# Fitting a helical minibinder to a Cellvibrio protein

How can a small binder cover exposed hydrocarbon while also satisfying the polar groups among it? This site on a DUF4154 domain-containing protein from Cellvibrio poses that problem, mixing leucines and phenylalanines with serines, amides and basic side chains.

Target sequence: MLSTPFFVASAQASEASLRVAFVYNFLKFIEWPQRENQPISLCALGAEGITRQALAQLEKKSQPQRFIQVVYIDKADDLGQHLTSCQMIYRPMSGERFPLPAQLPPGALLVADEPDPSDKRVAIALVRTVDNRIEFIINEWAIGHAGVKVSSQLLKLARKPTKERS

Starting 66-residue binder: SSEDEEDEEEAEEYVSFVSALFGDTVAEAEEHAEDPEELEELIEEIAEYFLEALQFFFKLERAERQ

This is the structural model for those sequences.
């Protein structure tokens, strides 16, 4: 395979689409008990390019059984005014420089691509493994803090964290 | 019966969603590929990601059934 800029960009775009497909499934297998039959806001931090297109498809295709509204937050200064309205906060690879909120309000679930493994705010980490597949790691403390219910099916497929917390 | 209909409908919705996602990626490859051979290689790569997205859903479905 020749090392060309477009081949690298195509792989990044395909991976971005795949990660949004994971997020779609998270939204289907996670419940916000205090928001039954109400819209779920997915707040995307620093989403660009194919990620924005994929999130638009997620919003469109999630109806009518899930009323998902995607909110694009492109500037860190705008995050504070949206925090209390976000049920899921997603920081994709394009937003890796976007600072994560210092505190998460109850009901907010943070999902991030390739986060710092020690960041306890992240409830679901989407990671590229050495086997060249996307997997996800669930922080059950953060799930409990968010006040959401995660299906046993999703929990069964989660990759185990590599380090214990004390 | 209603559970079976919901499962089939959810699978159809997911496949439709994933097809739309990777259709956009194919369209970008078509726009930027320099020749047909490069386009074919790009599409084969995209198909691997598409398959991975489908496999995740079916693993979830299988886990639900026990």

All structures and effects on binding here are computational judgements, not measurements. Every change is in the binder, and each mutant is made from and compared with the best design so far, called the reference.

## Mutant 1

Is Leu42Tyr with Ala63Leu predicted to mature affinity? Yes, and this mutant becomes the reference. Tyr42 keeps the leucine's contacts with target Phe6 and Phe7, while the longer Leu63 reaches target Leu157 as well as Gln153. Added nonpolar contact may help, though neither change is tested alone.

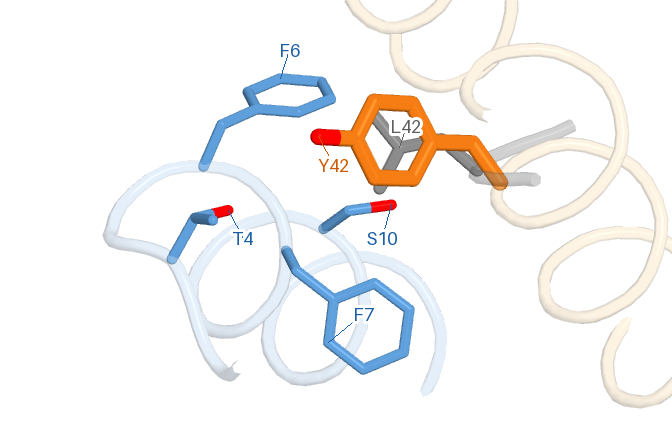
Leu42Tyr near target Phe6 and Phe7, with the old side chain gray, the new one orange and target residues blue. Here and below, any dashes link polar atoms that lie close in one sampled model; only those that persist from model to model count as bonds in the text.

## Mutant 2

Are Phe22Asp, Glu45Asp and Glu64Ala expected to increase affinity? No, a large decrease is expected, and no reliable complex emerges. In the reference, binder Phe22 lies against target Ser14, Ser17 and Leu18. Replacing that ring with a charge that is costly to bury is a plausible cause.

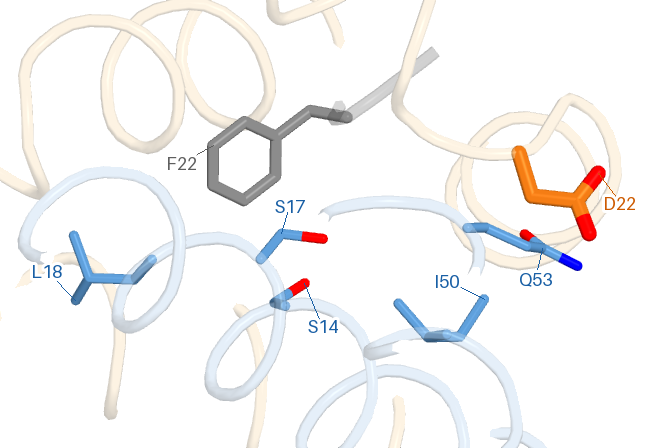
Phe22Asp, overlaid on the earlier pose, near target Ser14, Ser17 and Leu18.

## Mutant 3

Do Tyr42Asp, Glu52Asp, Phe56Ile and Phe57Leu together enhance, reduce or preserve predicted affinity? They greatly reduce it, leaving the placement uncertain. Binder Phe56 ordinarily sits among target Phe22, Asn25, Phe26, Phe136 and Leu157, a space isoleucine may underfill. Asp52 may also be too short for the glutamate's hydrogen bond to the target's Ile134 backbone.

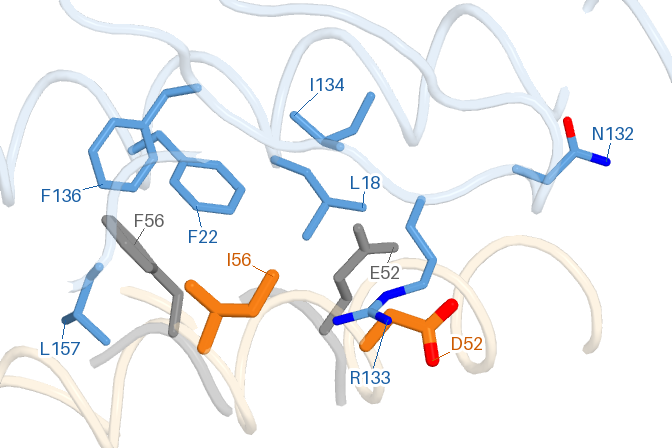
Phe56Ile and Glu52Asp near target Phe22, Ile134 and Phe136.

## Mutant 4

Would Leu21Trp, Ala29Ile, Glu45Met and Glu52Tyr help or hurt the modelled interaction? They hurt badly, and the binder finds no convincing position. Its Leu21 normally nestles against target Ser17, Ala21, Ala54 and Gln57, where tryptophan may be too bulky. Tyr52 could also forfeit the backbone hydrogen bond.

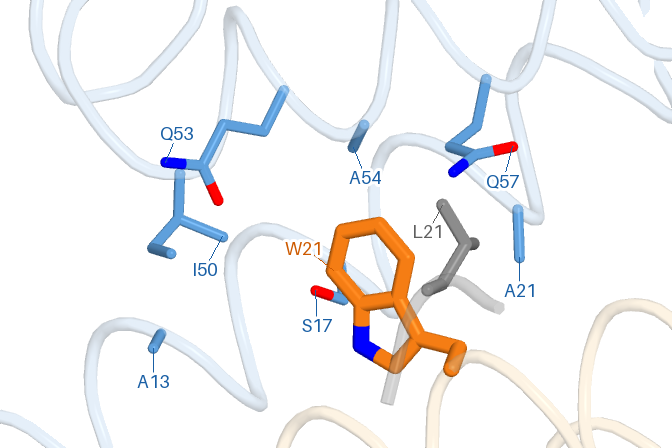
Leu21Trp, overlaid on the earlier pose, near target Ala21, Ala54 and Gln57.

## Mutant 5

Is the predicted effect of Ala20Ser, Glu28Lys, Ala29Tyr and Glu52Trp on affinity positive, negative or null? Strongly negative, with no trustworthy structure. Binder Glu52 fits beside target Leu18 and Arg133, so a rigid indole might crowd that polar junction. Tyr29 likewise adds bulk where alanine meets target Phe6.

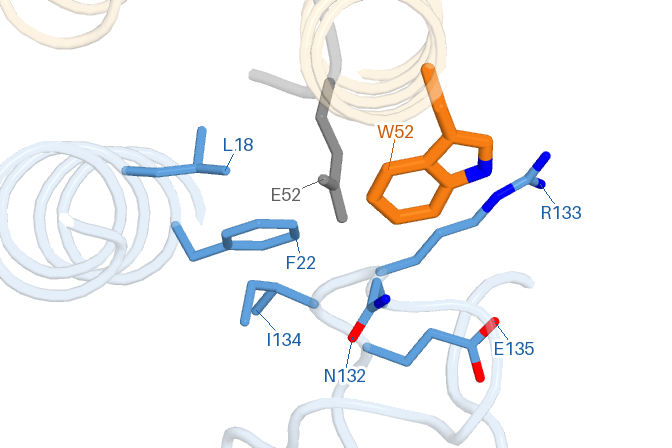
Glu52Trp near target Leu18, Arg133 and Ile134.

## Mutant 6

Would Phe17Trp, Asp24Pro and Tyr49Asp count as affinity-maturing in the model? No, they sharply erode predicted affinity. The binder shifts: position 17 leaves target Tyr24, Gln57, Leu58 and Lys61 for the area around Phe136, and Asp49 pairs with target Lys61. The larger ring or a helix-distorting proline may disfavor the original arrangement.

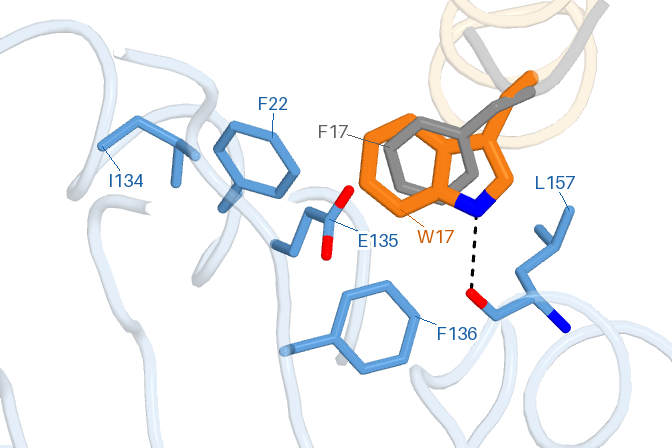
Phe17Trp near target Phe22, Phe136 and Leu157, with the old binder overlaid on the new pose.

## Mutant 7

Should Leu21Ile, Tyr42Arg and Glu52Gln raise computed affinity? Yes, an increase is expected, and all three enter the reference. Ile21 gives up target Ala21, which binder Phe17 now touches, and Arg42 trades target Phe7 for Ser10. Gln52, whose amide can both donate and accept, hydrogen-bonds to the target backbone at Asn132 as well as Ile134. Binder Thr25 also gains a hydrogen bond to target Ser17, so the benefit may be shared.

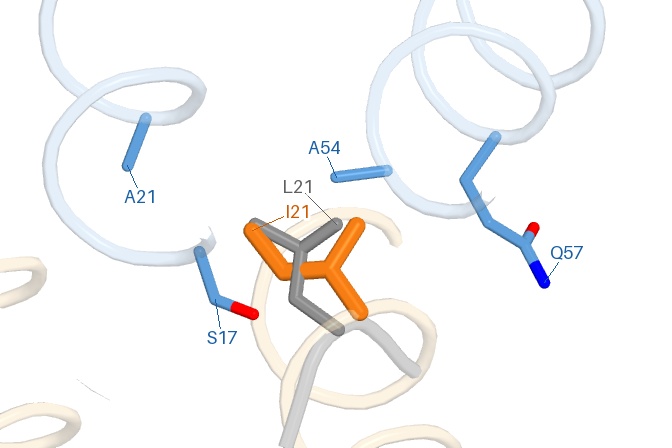
Leu21Ile near target Ser17, Ala21, Ala54 and Gln57.

## Mutant 8

How should Phe22Asn, Ile46Asn, Leu60Ser and Glu64Asn be categorised by predicted affinity? As strongly affinity-reducing, with the binding mode unresolved. Binder Leu60 normally covers target Phe29, Leu154 and Leu157. Small polar side chains there and at binder position 22 probably strip nonpolar contact from both helices.

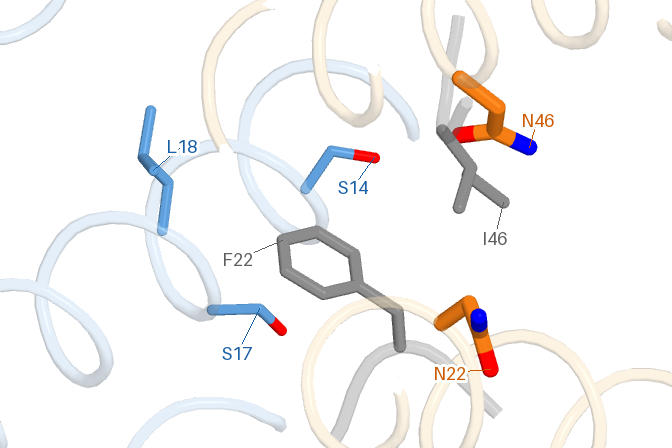
Phe22Asn and Ile46Asn, overlaid on the earlier pose, near target Ser14, Ser17 and Leu18.

## Mutant 9

Are Glu10Arg, Phe22Met and Glu64Asp likely to help or hurt binding? They are predicted to hurt considerably. Arg10 loses the glutamate's salt bridge to target Lys28, although binder Glu13 forms one instead. Met22 makes no lasting target contact, suggesting that hydrophobicity alone cannot replace the ring, and Asp64 only grazes target Gln153.

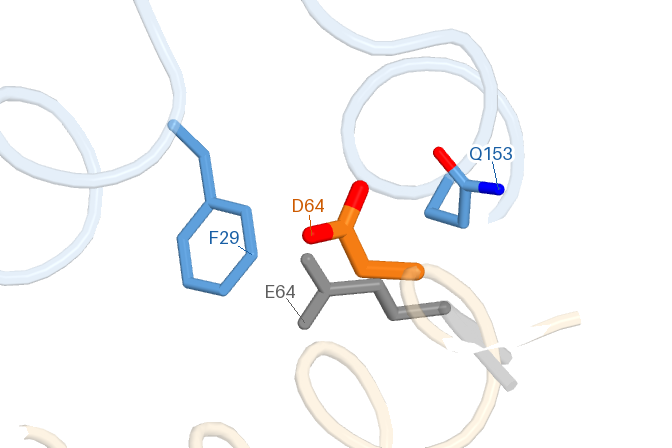
Glu64Asp near target Phe29 and Gln153.

## Mutant 10

Do Glu13Trp, Phe22His, Glu38Lys and Tyr49Lys have a positive, negative or null effect on modelled affinity? A very negative one, yielding no dependable complex. Binder Phe22 and Tyr49 both contact target Leu18 in the reference, and more polar replacements may cover it poorly. Trp13 also removes the glutamate that hydrogen-bonds to target Gln65.

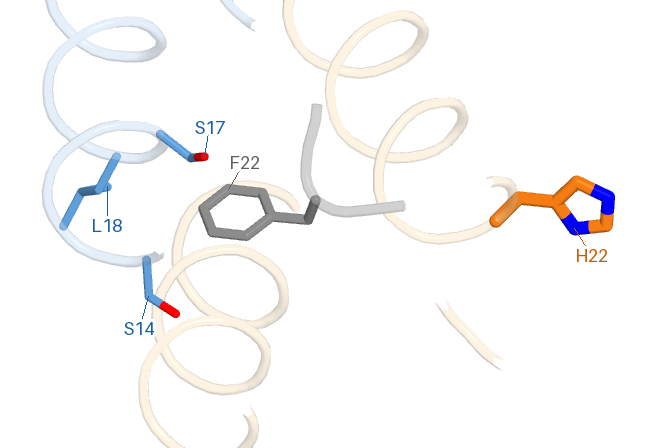
Phe22His, overlaid on the earlier pose, near target Ser14, Ser17 and Leu18.

## Mutant 11

Is Glu10Tyr with Phe17Asp an affinity-maturing pair, by prediction? No, computed affinity falls steeply. Tyr10 drops the salt bridge to target Lys28. Asp17 hydrogen-bonds to target Tyr24 but no longer reaches Ala21, Gln57 or Leu58, apparently a poor exchange for the ring's broad coverage.

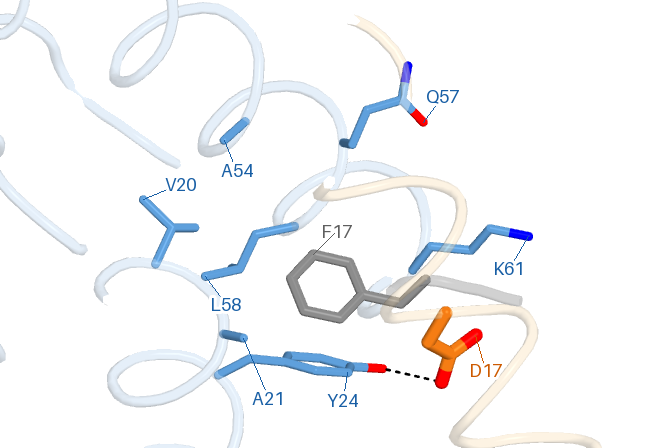
Phe17Asp near target Ala21, Tyr24, Leu58 and Lys61.

## Mutant 12

Is an affinity increase expected from Glu28Lys, Leu60Pro and Leu63Asp? No, a large decrease is expected, and the binder cannot be placed reliably. Both of the replaced leucines rest on target Gln153 and Leu157. Proline probably disrupts the second helix, while aspartate brings charge to a nonpolar contact.

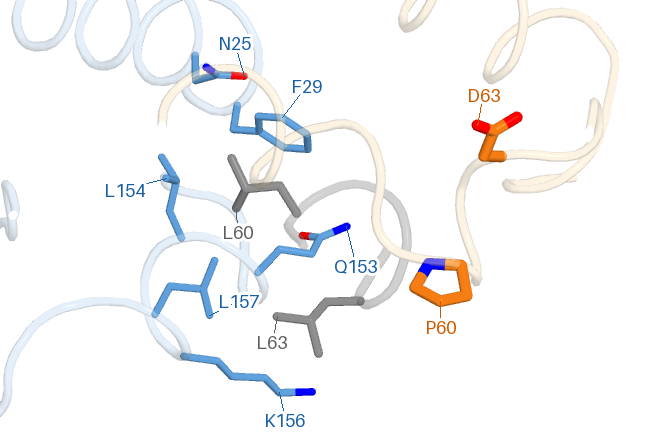
Leu60Pro and Leu63Asp, overlaid on the earlier pose, near target Phe29, Gln153 and Leu157.

## Mutant 13

Are Glu45Arg, Ile46Thr, Tyr49Asp and Glu64Arg predicted to be affinity-enhancing, affinity-reducing or neutral? Affinity-enhancing, and all four join the reference. Asp49 loses target Glu15 but keeps Leu18 and adds a hydrogen bond to Ser14. Arg45 and Thr46 only brush the target, and Arg64 stays against its Gln153. Binder Phe56 and Leu63 gain target Phe26 and Lys156, respectively. Tyr49Asp also appears in mutant 6, so its accompanying changes or the updated reference evidently matter.

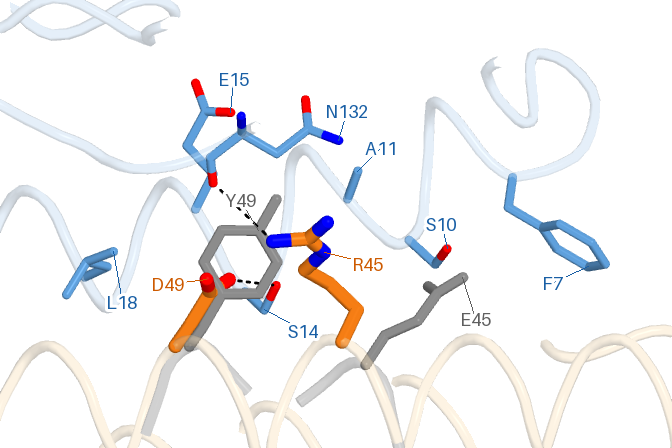
Tyr49Asp and Glu45Arg near target Ala11, Ser14, Glu15 and Leu18.

## Mutant 14

Would Ala20Phe, Glu41Ile and Ala53Phe help or hurt predicted binding? They hurt severely, and no credible pose results. Binder Ala20 meets target Gln57, while Ala53 lies just off target Leu18 and Ala21. Rings in those spaces may wedge the partners apart.

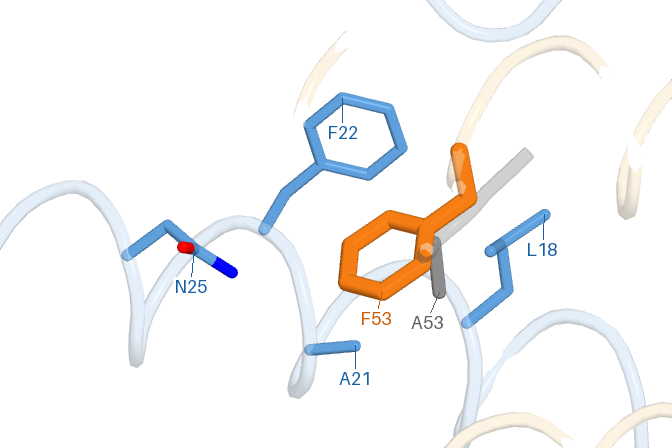
Ala53Phe near target Leu18, Ala21, Phe22 and Asn25.

## Mutant 15

Is the computed affinity effect of Ser16Thr, Ile21Pro, Gln52Leu and Phe56Tyr positive, negative or null? Heavily negative, with an uncertain complex. Pro21 may kink the first helix, and leucine cannot make the glutamine's hydrogen bond to target Ile134. Tyr56 brings a hydroxyl to a largely hydrophobic pocket, and Thr16 could disturb the serine's bond to target Lys61.

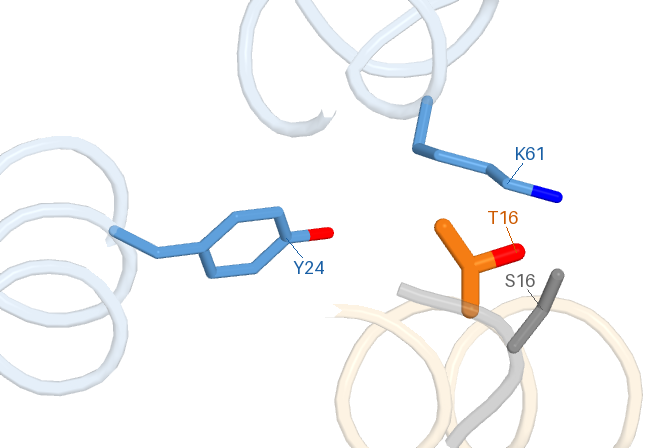
Ser16Thr, overlaid on the earlier pose, near target Tyr24 and Lys61.

## Mutant 16

Would Tyr14Trp, Glu37Pro, Glu41Asp and Phe56Met be expected to mature affinity? No, predicted affinity erodes sharply, without a well-defined pose. Trp14 gives up the tyrosine that hydrogen-bonds to target Asn25, and flexible Met56 may fit the target's aromatic pocket less well than phenylalanine. Pro37, though away from the interface, could affect the fold.

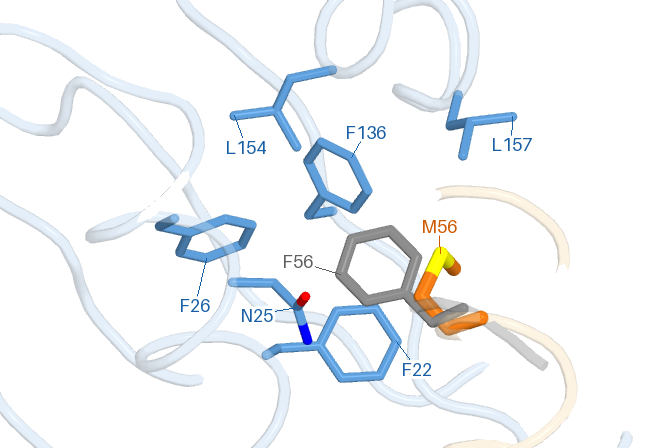
Phe56Met, overlaid on the earlier pose, near target Phe22, Phe26 and Phe136.

## What this target wants

The best design is mutant 13, which also carries Ala63Leu, Leu21Ile, arginine at position 42 and Glu52Gln. Its interface is confidently modelled, and its predicted binding is far better than the starting binder's.

Final sequence: SSEDEEDEEEAEEYVSFVSAIFGDTVAEAEEHAEDPEELEERIERTAEDFLQALQFFFKLERLRRQ

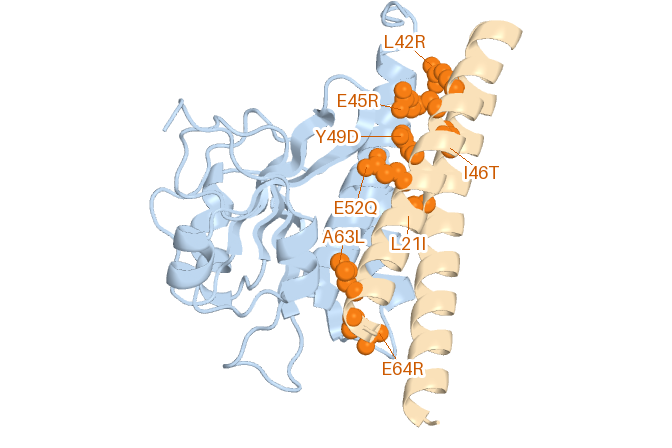
The final complex, with the target pale blue, the binder pale orange and side chains that differ from the start as orange spheres.

Because changes come in groups, individual preferences remain inferences. The predictions favor phenylalanine at binder position 17 against target Tyr24 and Leu58, at 22 against target Leu18, and at 56 among the target's Phe22, Phe26 and Phe136. They favor aliphatic side chains alongside: Ile21 by target Ala54, and Leu60 and Leu63 over target Leu157.

Around this core, the favored polar pairings, binder first, are Glu10 with Lys28, Tyr14 with Asn25, Ser16 with Lys61, Asp49 with Ser14, and Gln52 with the Ile134 backbone. Binder positions 42 and 64 accept varied chemistry.

The predictions argue against replacing the three phenylalanines, making the core polar, putting proline within the helices, or adding large rings at binder positions 20, 21, 52 and 53.